# Fitting a helical minibinder to a restriction endonuclease subunit

How does a small protein cover a stripe of oily side chains when charged and polar groups line its edges? The hydrophobic residues need partners of matching shape, while their neighbours lose water on burial and need hydrogen bonds in return. This is the problem posed by a largely helical surface of restriction endonuclease subunit S from Actinomycetes. Every structure and outcome here is computed, and none has been measured in an assay.

The target, possibly one domain of the protein: MPCIHYGQIYTKYGLFASKSYTFIDSECASKQRFAHKNDIVMAVTSENIEDVCKCVAWFGEEDAAVSGHSAIIRHNQNAKYLVYYFHSSMFFLQKKKLAHGTKVIEVTPSDLLDVKIPVPPLEVQRQIVQILDRFDALCNDLTQGLPAEIEARRKQYEYYRDQLLTFKRA

The starting binder: DIDDFMKNLAKKLRLLFKDIMKFFKKDKKKRKLLRELRRIFREAMRLIRRFLASKDPKEKEEYYKKTLEKGNEFLDMVEYIMSTK

Computed backbone of the complex, before any changes:
């Protein structure tokens, strides 16, 4: 059964996921809370203000078990729209006011009730998501192309360098 | 009120524009395309600023529509630049 650990939300997941990085047994899963398809899973504790309240929209076909230190947000809006908002600067300003603690920073579920979210018509939400998704896809393509090309060039250089060193030793 | 999303769009425009210019700045074959991309970028940013400054709901709706159009035009140009050799 898929499992979402709160620390993975701000270290491993992007804004949306249909697969988890970890799994648990069905016996362990019987004691857990579950995210359904379209739910948002938010890390409500972290060691820093930047990572607290980072979240992921779960689009997996199976329910995902959710670890402690996480909130499950059920909604009737566009899930991607909400996740984009929760990663925006205006939400960041709100979470700074709501967050508690110094070494372990927390925004409780009751604190989240005070969050103000603009809720335009669903079609406007869809339009915003569509253009933001295009931006993210292109940014990721460019970023992935750059690291992969650099890695390939480094491997090619190391191969030829090693061959030269082998001839010198021989 | 979708001001936050327009501010986020402006940030994404700036980041993607910076990355494209950095990646292709020494590619002489694409110099004209990069100039056109800069023109489109500046227009999109202008439309966002006008949207954020406006107090008139009808004016804001018009700038919203124009911003989405120009934003998609920017993305179309980026896709073209990335796909050409």
């Amino acid at each position: 059964m898929p499992c979402i650990h709160y620390g993975q939300i701000y270290t491993k997941y992007g804004l949306f996921a249909s697969k988890s990085y970890t799994f648990i047994d069905s016996e362990c899963a019987s004691k857990q809370r579950f995210a359904h398809k379209n739910d948002i899973v938010m890390a409500v504790t972290s060691e820093n203000i930047e990572d607290v309240c980072k979240c992921v929209a779960w689009f997996g076909e199976e329910d995902a078990a959710v670890s402690g230190h996480s909130a499950i947000i059920r909604h009737n809006q566009n899930a991607k729209y909400l996740v984009y908002y929760f990663h925006s600067s205006m939400f960041f300003l709100q979470k700074k006011k709501l967050a508690h603690g110094t070494k372990v920073i927390e925004v409780t579920p009751s604190d989240l009730l005070d969050v103000k979210i603009p809720v335009p018509p669903l079609e406007v939400q869809r339009q915003i998501v569509q253009i933001l998704d295009r931006f993210d896809a292109l940014c990721n393509d460019l970023t992935q192309g750059l690291p992969a090309e650099i890695e390939a060039r480094r491997k090619q250089y190391e191969y030829y360098r090693d061959q030269l060193l082998t001839f010198k030793r021989a | 009120d979708i001001d936050d999303f327009m501010k986020n769009l402006a940030k994404k425009l700036r980041l993607l524009f910076k990355d494209i210019m950095k990646f292709f700045k020494k590619d002489k074959k694409k110099r004209k395309l990069l100039r056109e991309l800069r023109r489109i970028f500046r227009e999109a940013m202008r439309l966002i600023r006008r949207f954020l400054a406006s107090k008139d709901p009808k004016e804001k709706e018009e700038y919203y529509k124009k911003t989405l159009e120009k934003g998609n035009e920017f993305l179309d140009m980026v896709e073209y630049i990335m796909s050409t050799k």

The binder meets the target with its first and third helices. All edits are to the binder, and each variant is compared with the parent sequence, meaning the best design so far.

## The beginning of the first helix

What happens with F5Y+Y64M? The variant is a poorer predicted binder. In the parent sequence, F5 rests against the target's Y81, Y85 and I128, while Y64 touches V124 and hydrogen-bonds to Q127. The variant cannot be placed reliably, so we can only infer a cause: tyrosine may push a hydroxyl into a snug site, and methionine lacks the hydroxyl of Y64.

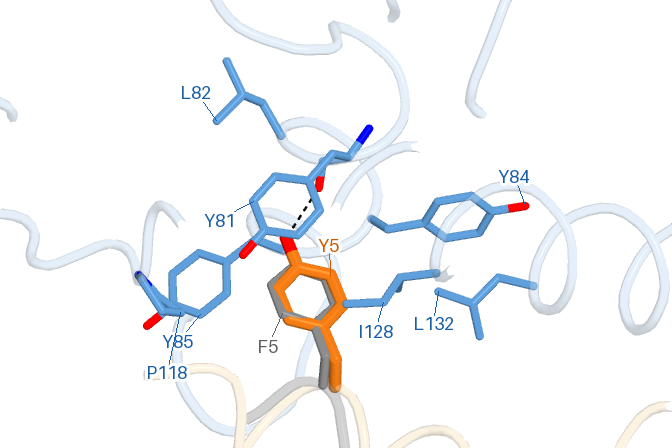
F5Y beside the target's Y81, Y85 and I128, with the old side chain gray, the new one orange and target residues blue. The close-ups each come from a single predicted structure, whose polar contacts are dashed; the text follows the consensus of the predictions, so the two can differ.

How does F5I+F74Q compare? It comes out behind in the prediction, again without a dependable pose. Isoleucine keeps position 5 oily but gives up the flat ring that lay against the target's tyrosines. F74 only grazes the target's F135, so glutamine there may matter more to the binder's own packing.

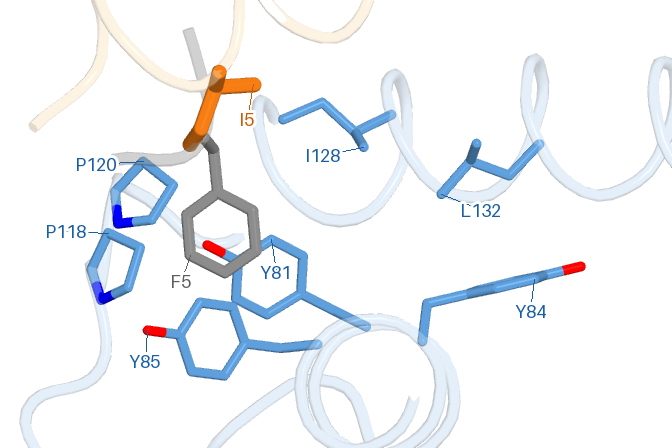
F5I among the target's Y81, Y84, Y85 and I128.

And D4S+F5L? This pair is predicted to diminish binding. Serine shortens and neutralizes a side chain that touched the target's M90. Leucine suits a helix better than isoleucine but offers no ring either, and the binder's position is uncertain.

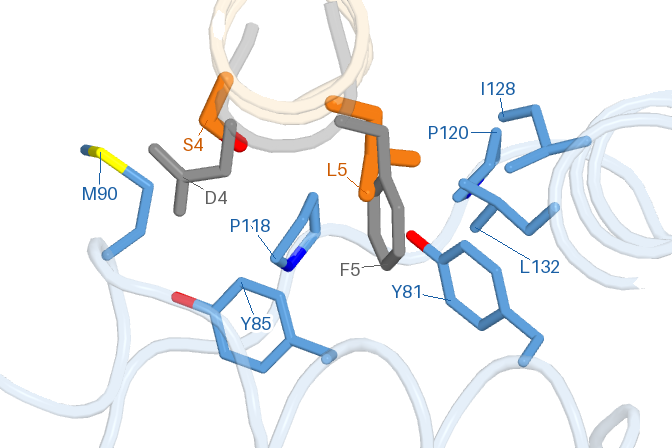
D4S+F5L near the target's Y81, Y85, M90 and I128.

What if the pair is F5L+L75I? It is inferior by the score and yields no trustworthy complex. L75, on the third helix, lies against the target's I131, R134, F135 and L138, and isoleucine moves its branch closer to the backbone. Every replacement of F5 has now lost, suggesting that phenylalanine fits well, though each came with another edit.

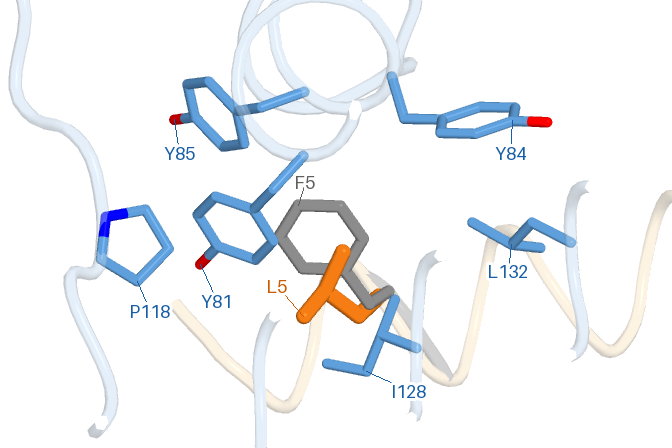
F5L overlaid on the parent's pose, near the target's Y81, Y85 and I128.

## Along the hydrophobic stripe

Where does F23L+Y64R+L75G land? It falls behind in the prediction, with its docking unresolved. Leucine shrinks the group that covered the target's L142 and L146, and arginine puts a charge near V124. Glycine removes the side chain at 75 altogether and tends to loosen a helix, making it a reasonable suspect.

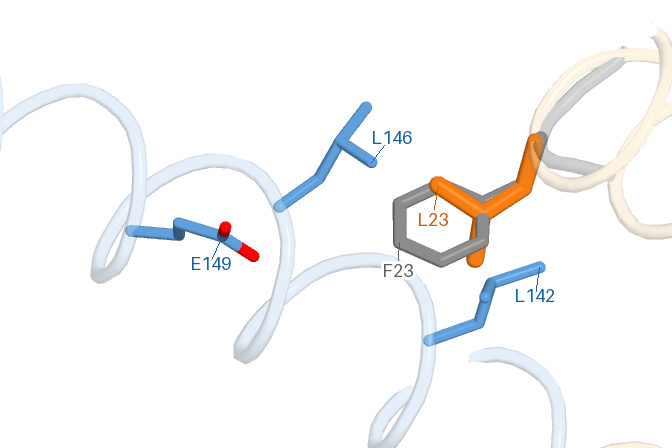
F23L overlaid on the parent's pose, beside the target's L142, L146 and E149.

What does D1V+L75V do? It makes a poorer predicted binder, for which no firm pose emerges. D1 sits in a loop and scarcely reaches the target's P118. The likelier cost is at 75, where valine may be too short to span the target's I131 and L138.

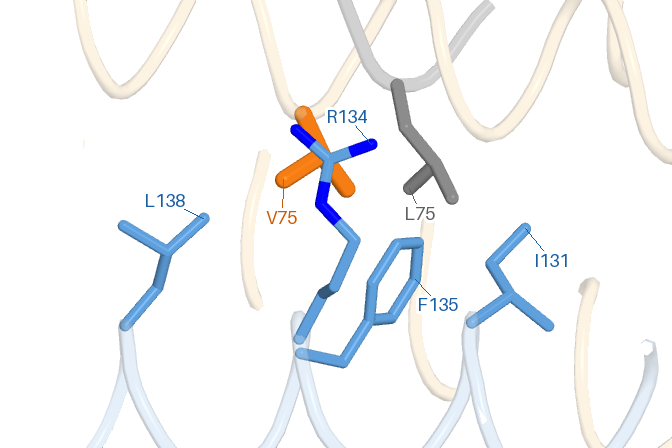
L75V facing the target's I131, R134, F135 and L138.

Does L16I+D19E+G71R help or hurt? It is predicted to diminish binding, and its placement is unclear. On the first helix, L16 meets the target's F135 and D19 meets L142, and both edits are chemically modest. G71, on the third, just brushes the target's I131, so a long, charged arginine might crowd that hydrophobic spot.

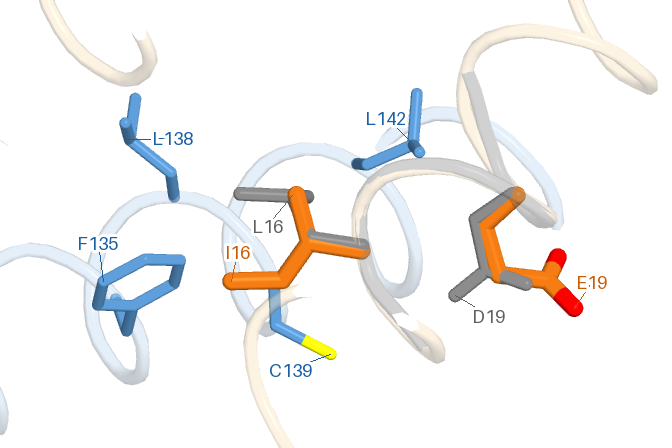
L16I+D19E overlaid on the parent's pose, near the target's F135, L138 and L142.

## Side chains on and beside the stripe

How does K12N+F23L fare? It is inferior by the score. The binder's K12 does two jobs, laying its carbon chain on the target's L132 and F135 and forming a salt bridge with D136. Asparagine is short and neutral, poorly suited to either. Without a credible pose, its effect cannot be separated from the smaller side chain at 23.

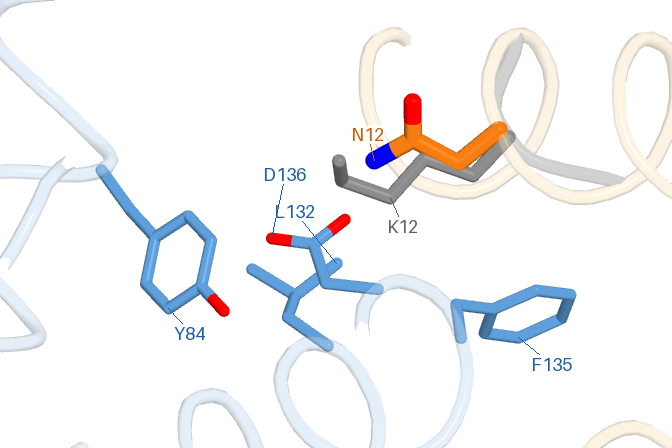
K12N overlaid on the parent's pose, near the target's L132, F135 and D136.

What about K12E+L75W? This variant comes out behind in the prediction and settles into no convincing pose. Glutamate would bring a negative charge toward the target's D136, and tryptophan may exceed the room L75 occupied between the target's I131 and L138.

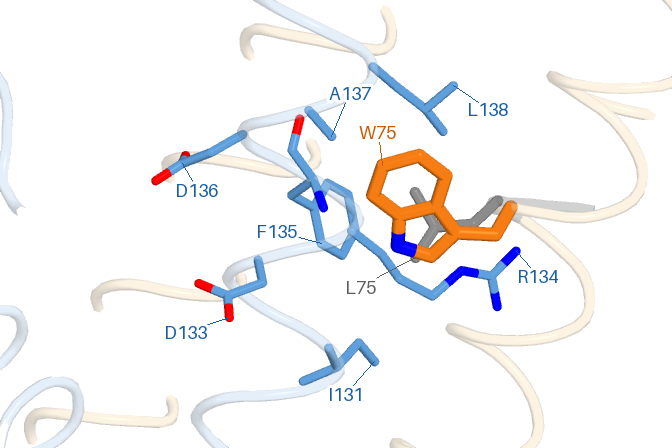
L75W overlaid on the parent's pose, among the target's I131, R134, F135 and L138.

What follows from D4S+F23K? It is predicted to boost binding greatly and becomes the parent sequence. S4 still touches the target's M90, while K23 only skims L142, where phenylalanine covered both L142 and L146. Elsewhere, the binder's L16 gains the target's C139, and N72 gains I131.

These contacts do not fully explain so large a gain. Lysine may suit the wet end of the stripe, and both edits make the binder more positive opposite a helix bearing several acids. Neither edit is tested alone.

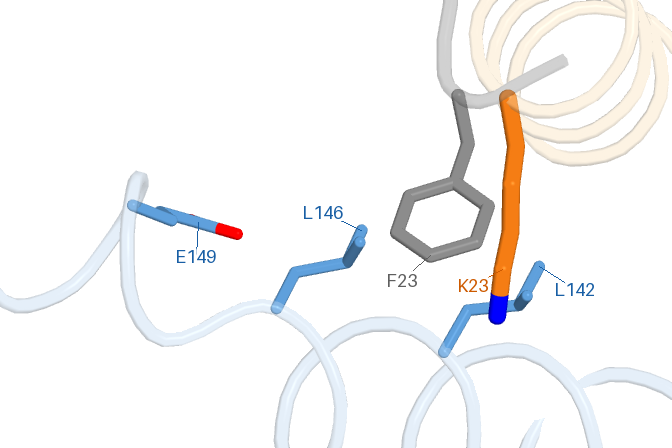
F23K near the target's L142, L146 and E149.

## The inner faces of both helices

Now what of L9A+L13Y+L16I? It is a far poorer predicted binder, with no reliable pose. All three leucines touch the target's F135, with L9 also reaching I131 and L16 reaching L138 and C139. Shrinking one, adding a polar ring at another and rebranching the third plausibly spoils their shared fit.

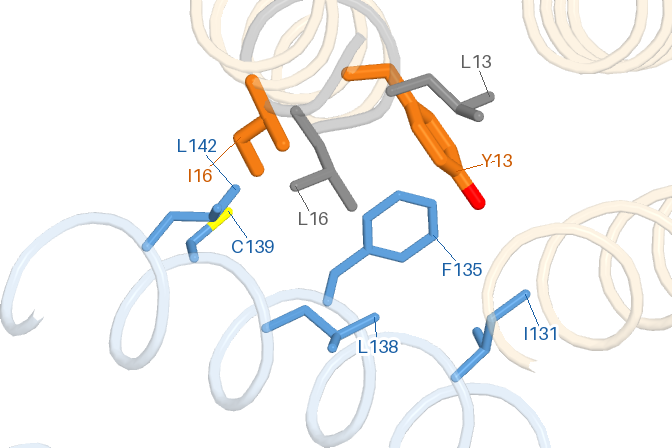
L13Y+L16I overlaid on the parent's pose, around the target's F135, with I131 and L138 nearby.

How does the binder take I2L+N8P? The variant is inferior by the score, and its pose shifts. I2 lay on the target's P120 and I128, but L2 merely grazes I128. Position 8 trades faint contact with the target's Y84 and L132 for faint contact with Q163 and L164. Proline cannot donate a backbone hydrogen bond, so it may distort the first helix.

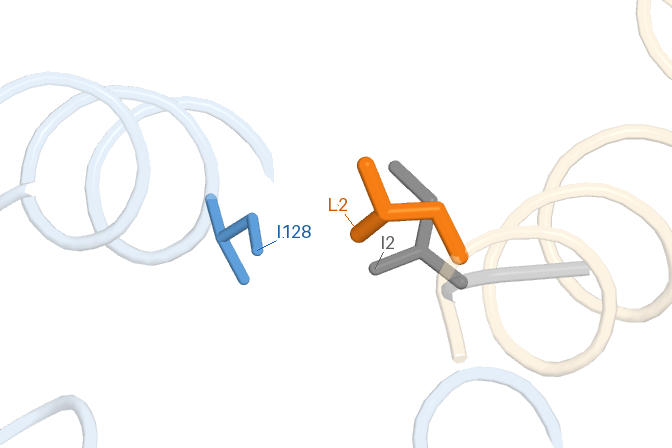
I2L near the target's I128, with the old binder overlaid on the new pose.

Which way does L75V+E79K go? It comes out far behind in the prediction. V75 keeps the target's F135 and L138 but loses R134. E79 formed a salt bridge with that arginine and touched L138, whereas K79 finds no lasting partner, perhaps because like charges repel. The binder shifts, and even its distant I2 and F5 lose contacts, with the target's I128 and with Y84 and Y85 respectively.

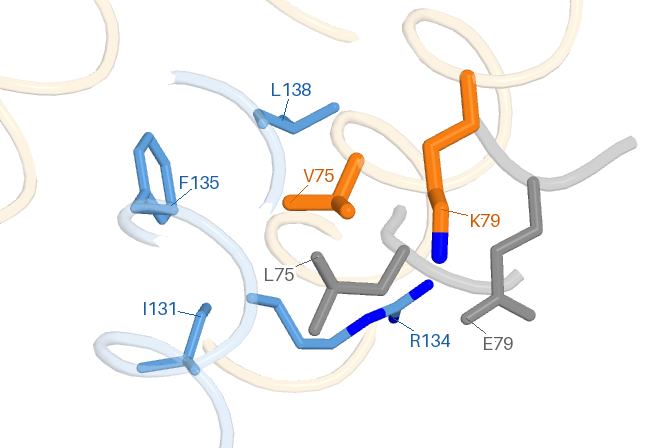
L75V+E79K opposite the target's I131, R134, F135 and L138.

What comes of K12E+Y64Q+N72H? It is predicted to diminish binding sharply, leaving the pose undetermined. The parent sequence links K12 to the target's D136, Y64 to Q127 and N72 to R134. Glutamate reverses the charge in the first link, while glutamine and histidine can hydrogen-bond but may have the wrong reach for the others.

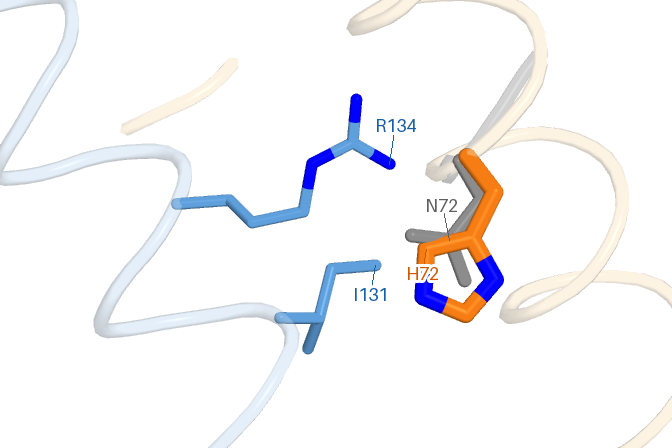
N72H overlaid on the parent's pose, beside the target's I131 and R134.

And the oilier N72M+L75F+E79M? It is far inferior by the score, and no pose can be trusted. The methionines remove the hydrogen bond and the salt bridge that positions 72 and 79 made with the target's R134, while the ring adds bulk between them. Covering an arginine while taking away polar partners is probably costly.

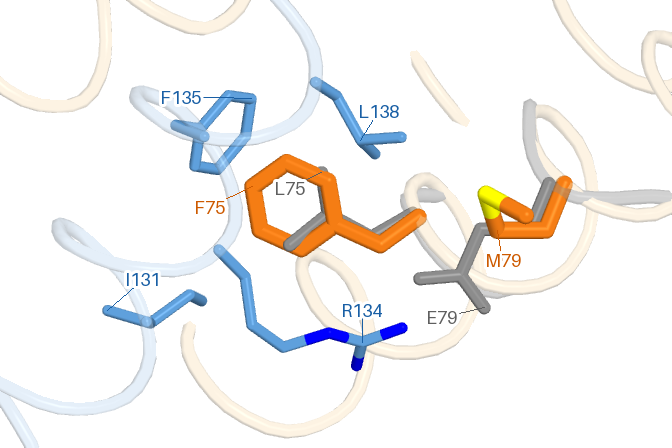
L75F+E79M overlaid on the parent's pose, near the target's R134, F135 and L138.

## The length of the first helix and its neighbour

How does I2L+D19E turn out? It is a better predicted binder and is carried forward. L2 keeps the target's P120 but gives up I128. D19 hardly reached the target's L142, whereas the longer E19 rests on L142 and T143, and the binder's L15 picks up C139. Extra reach may explain the gain. Both edits appeared earlier in losing variants, so a combination's failure need not condemn each member.

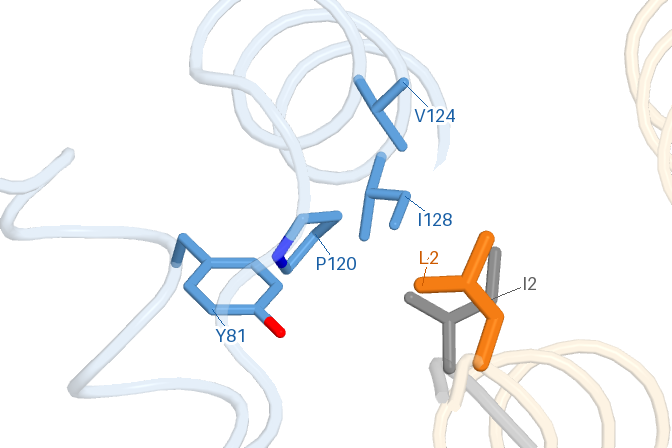
I2L near the target's P120, V124 and I128.

What should we expect of L9E+L75F? It comes out far behind in the prediction, lacking a believable pose. L9 lies on the target's I131 and F135, where glutamate would bury a charge with no obvious partner. The ring at 75 also changes the fit against the stripe, and this variant cannot separate the two effects.

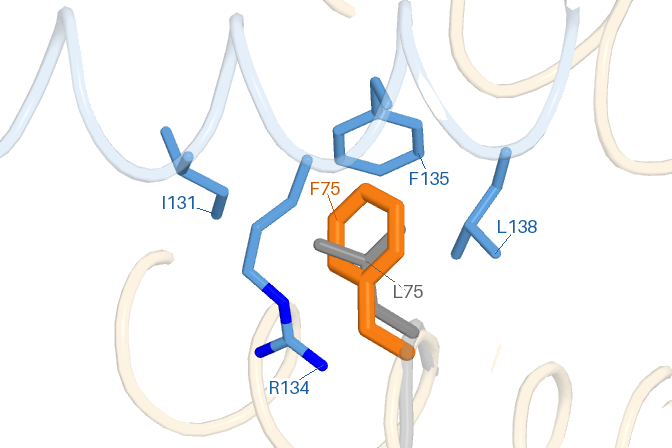
L75F overlaid on the parent's pose, facing the target's I131, R134, F135 and L138.

What happens with D1S+K12I+L75F? It is predicted to boost binding and becomes the parent sequence, in a shifted pose. I12 gives up the target's L132 and the salt bridge with D136, keeps F135, and gains Y160 and L164. F75 retains the target's I131, R134 and L138 but leaves F135. S1 replaces a slight touch on the target's P118 with a backbone-to-backbone hydrogen bond to K168.

The binder's F5 now reaches the target's L164 and F167, and N8 hydrogen-bonds to the backbone of Q163. In exchange, L2 leaves the target's P120, S4 leaves M90 and L9 leaves F135. An oily residue at 12 may favor this new seat, though no single edit can take the credit. The ring at 75 is evidently tolerated in this company.

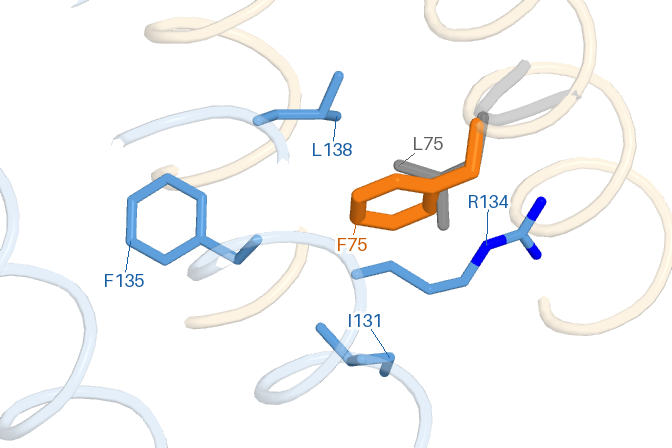
L75F among the target's I131, R134, F135 and L138, with the old binder overlaid on the new pose.

## What this target wants from a binder

The best design overall carries D1S+I2L+D4S+K12I+D19E+F23K+L75F. It is a far better predicted binder than the start, and its interface is modelled with confidence.

Its sequence: SLDSFMKNLAKILRLLFKEIMKKFKKDKKKRKLLRELRRIFREAMRLIRRFLASKDPKEKEEYYKKTLEKGNEFFDMVEYIMSTK

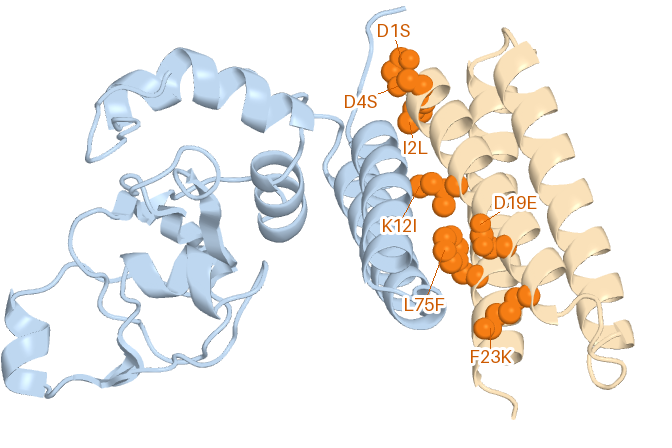
The final complex, with the target pale blue, the binder pale orange and side chains that differ from the start as orange spheres.

The predictions favor continuous hydrophobic cover over the target's I128, I131, F135 and L138, extending to Y157, Y160, L164 and F167. The binder supplies a phenylalanine at 5 and aliphatic side chains at 9, 12, 15 and 16. On its third helix, position 75 takes leucine or, with suitable accompanying edits, phenylalanine, while V78 and M82 continue the cover toward the target's L142.

At the edges, the predictions favor matched polar groups. The binder's D76 and E79 pair with the target's R134, E19 pairs with R153, and N8 and K11 hydrogen-bond to Q163. Position 23 does well as a lysine. The starting salt bridge to the target's D136 can be traded away when position 12 finds hydrophobic partners instead.

The variants to avoid, by these predictions, replace F5, shrink position 75, put an acid at 9 or 12, remove the acid at 79 or insert proline into the first helix. Each warning rests on combined edits, so it is a guide to the chemistry and no proof about any single residue.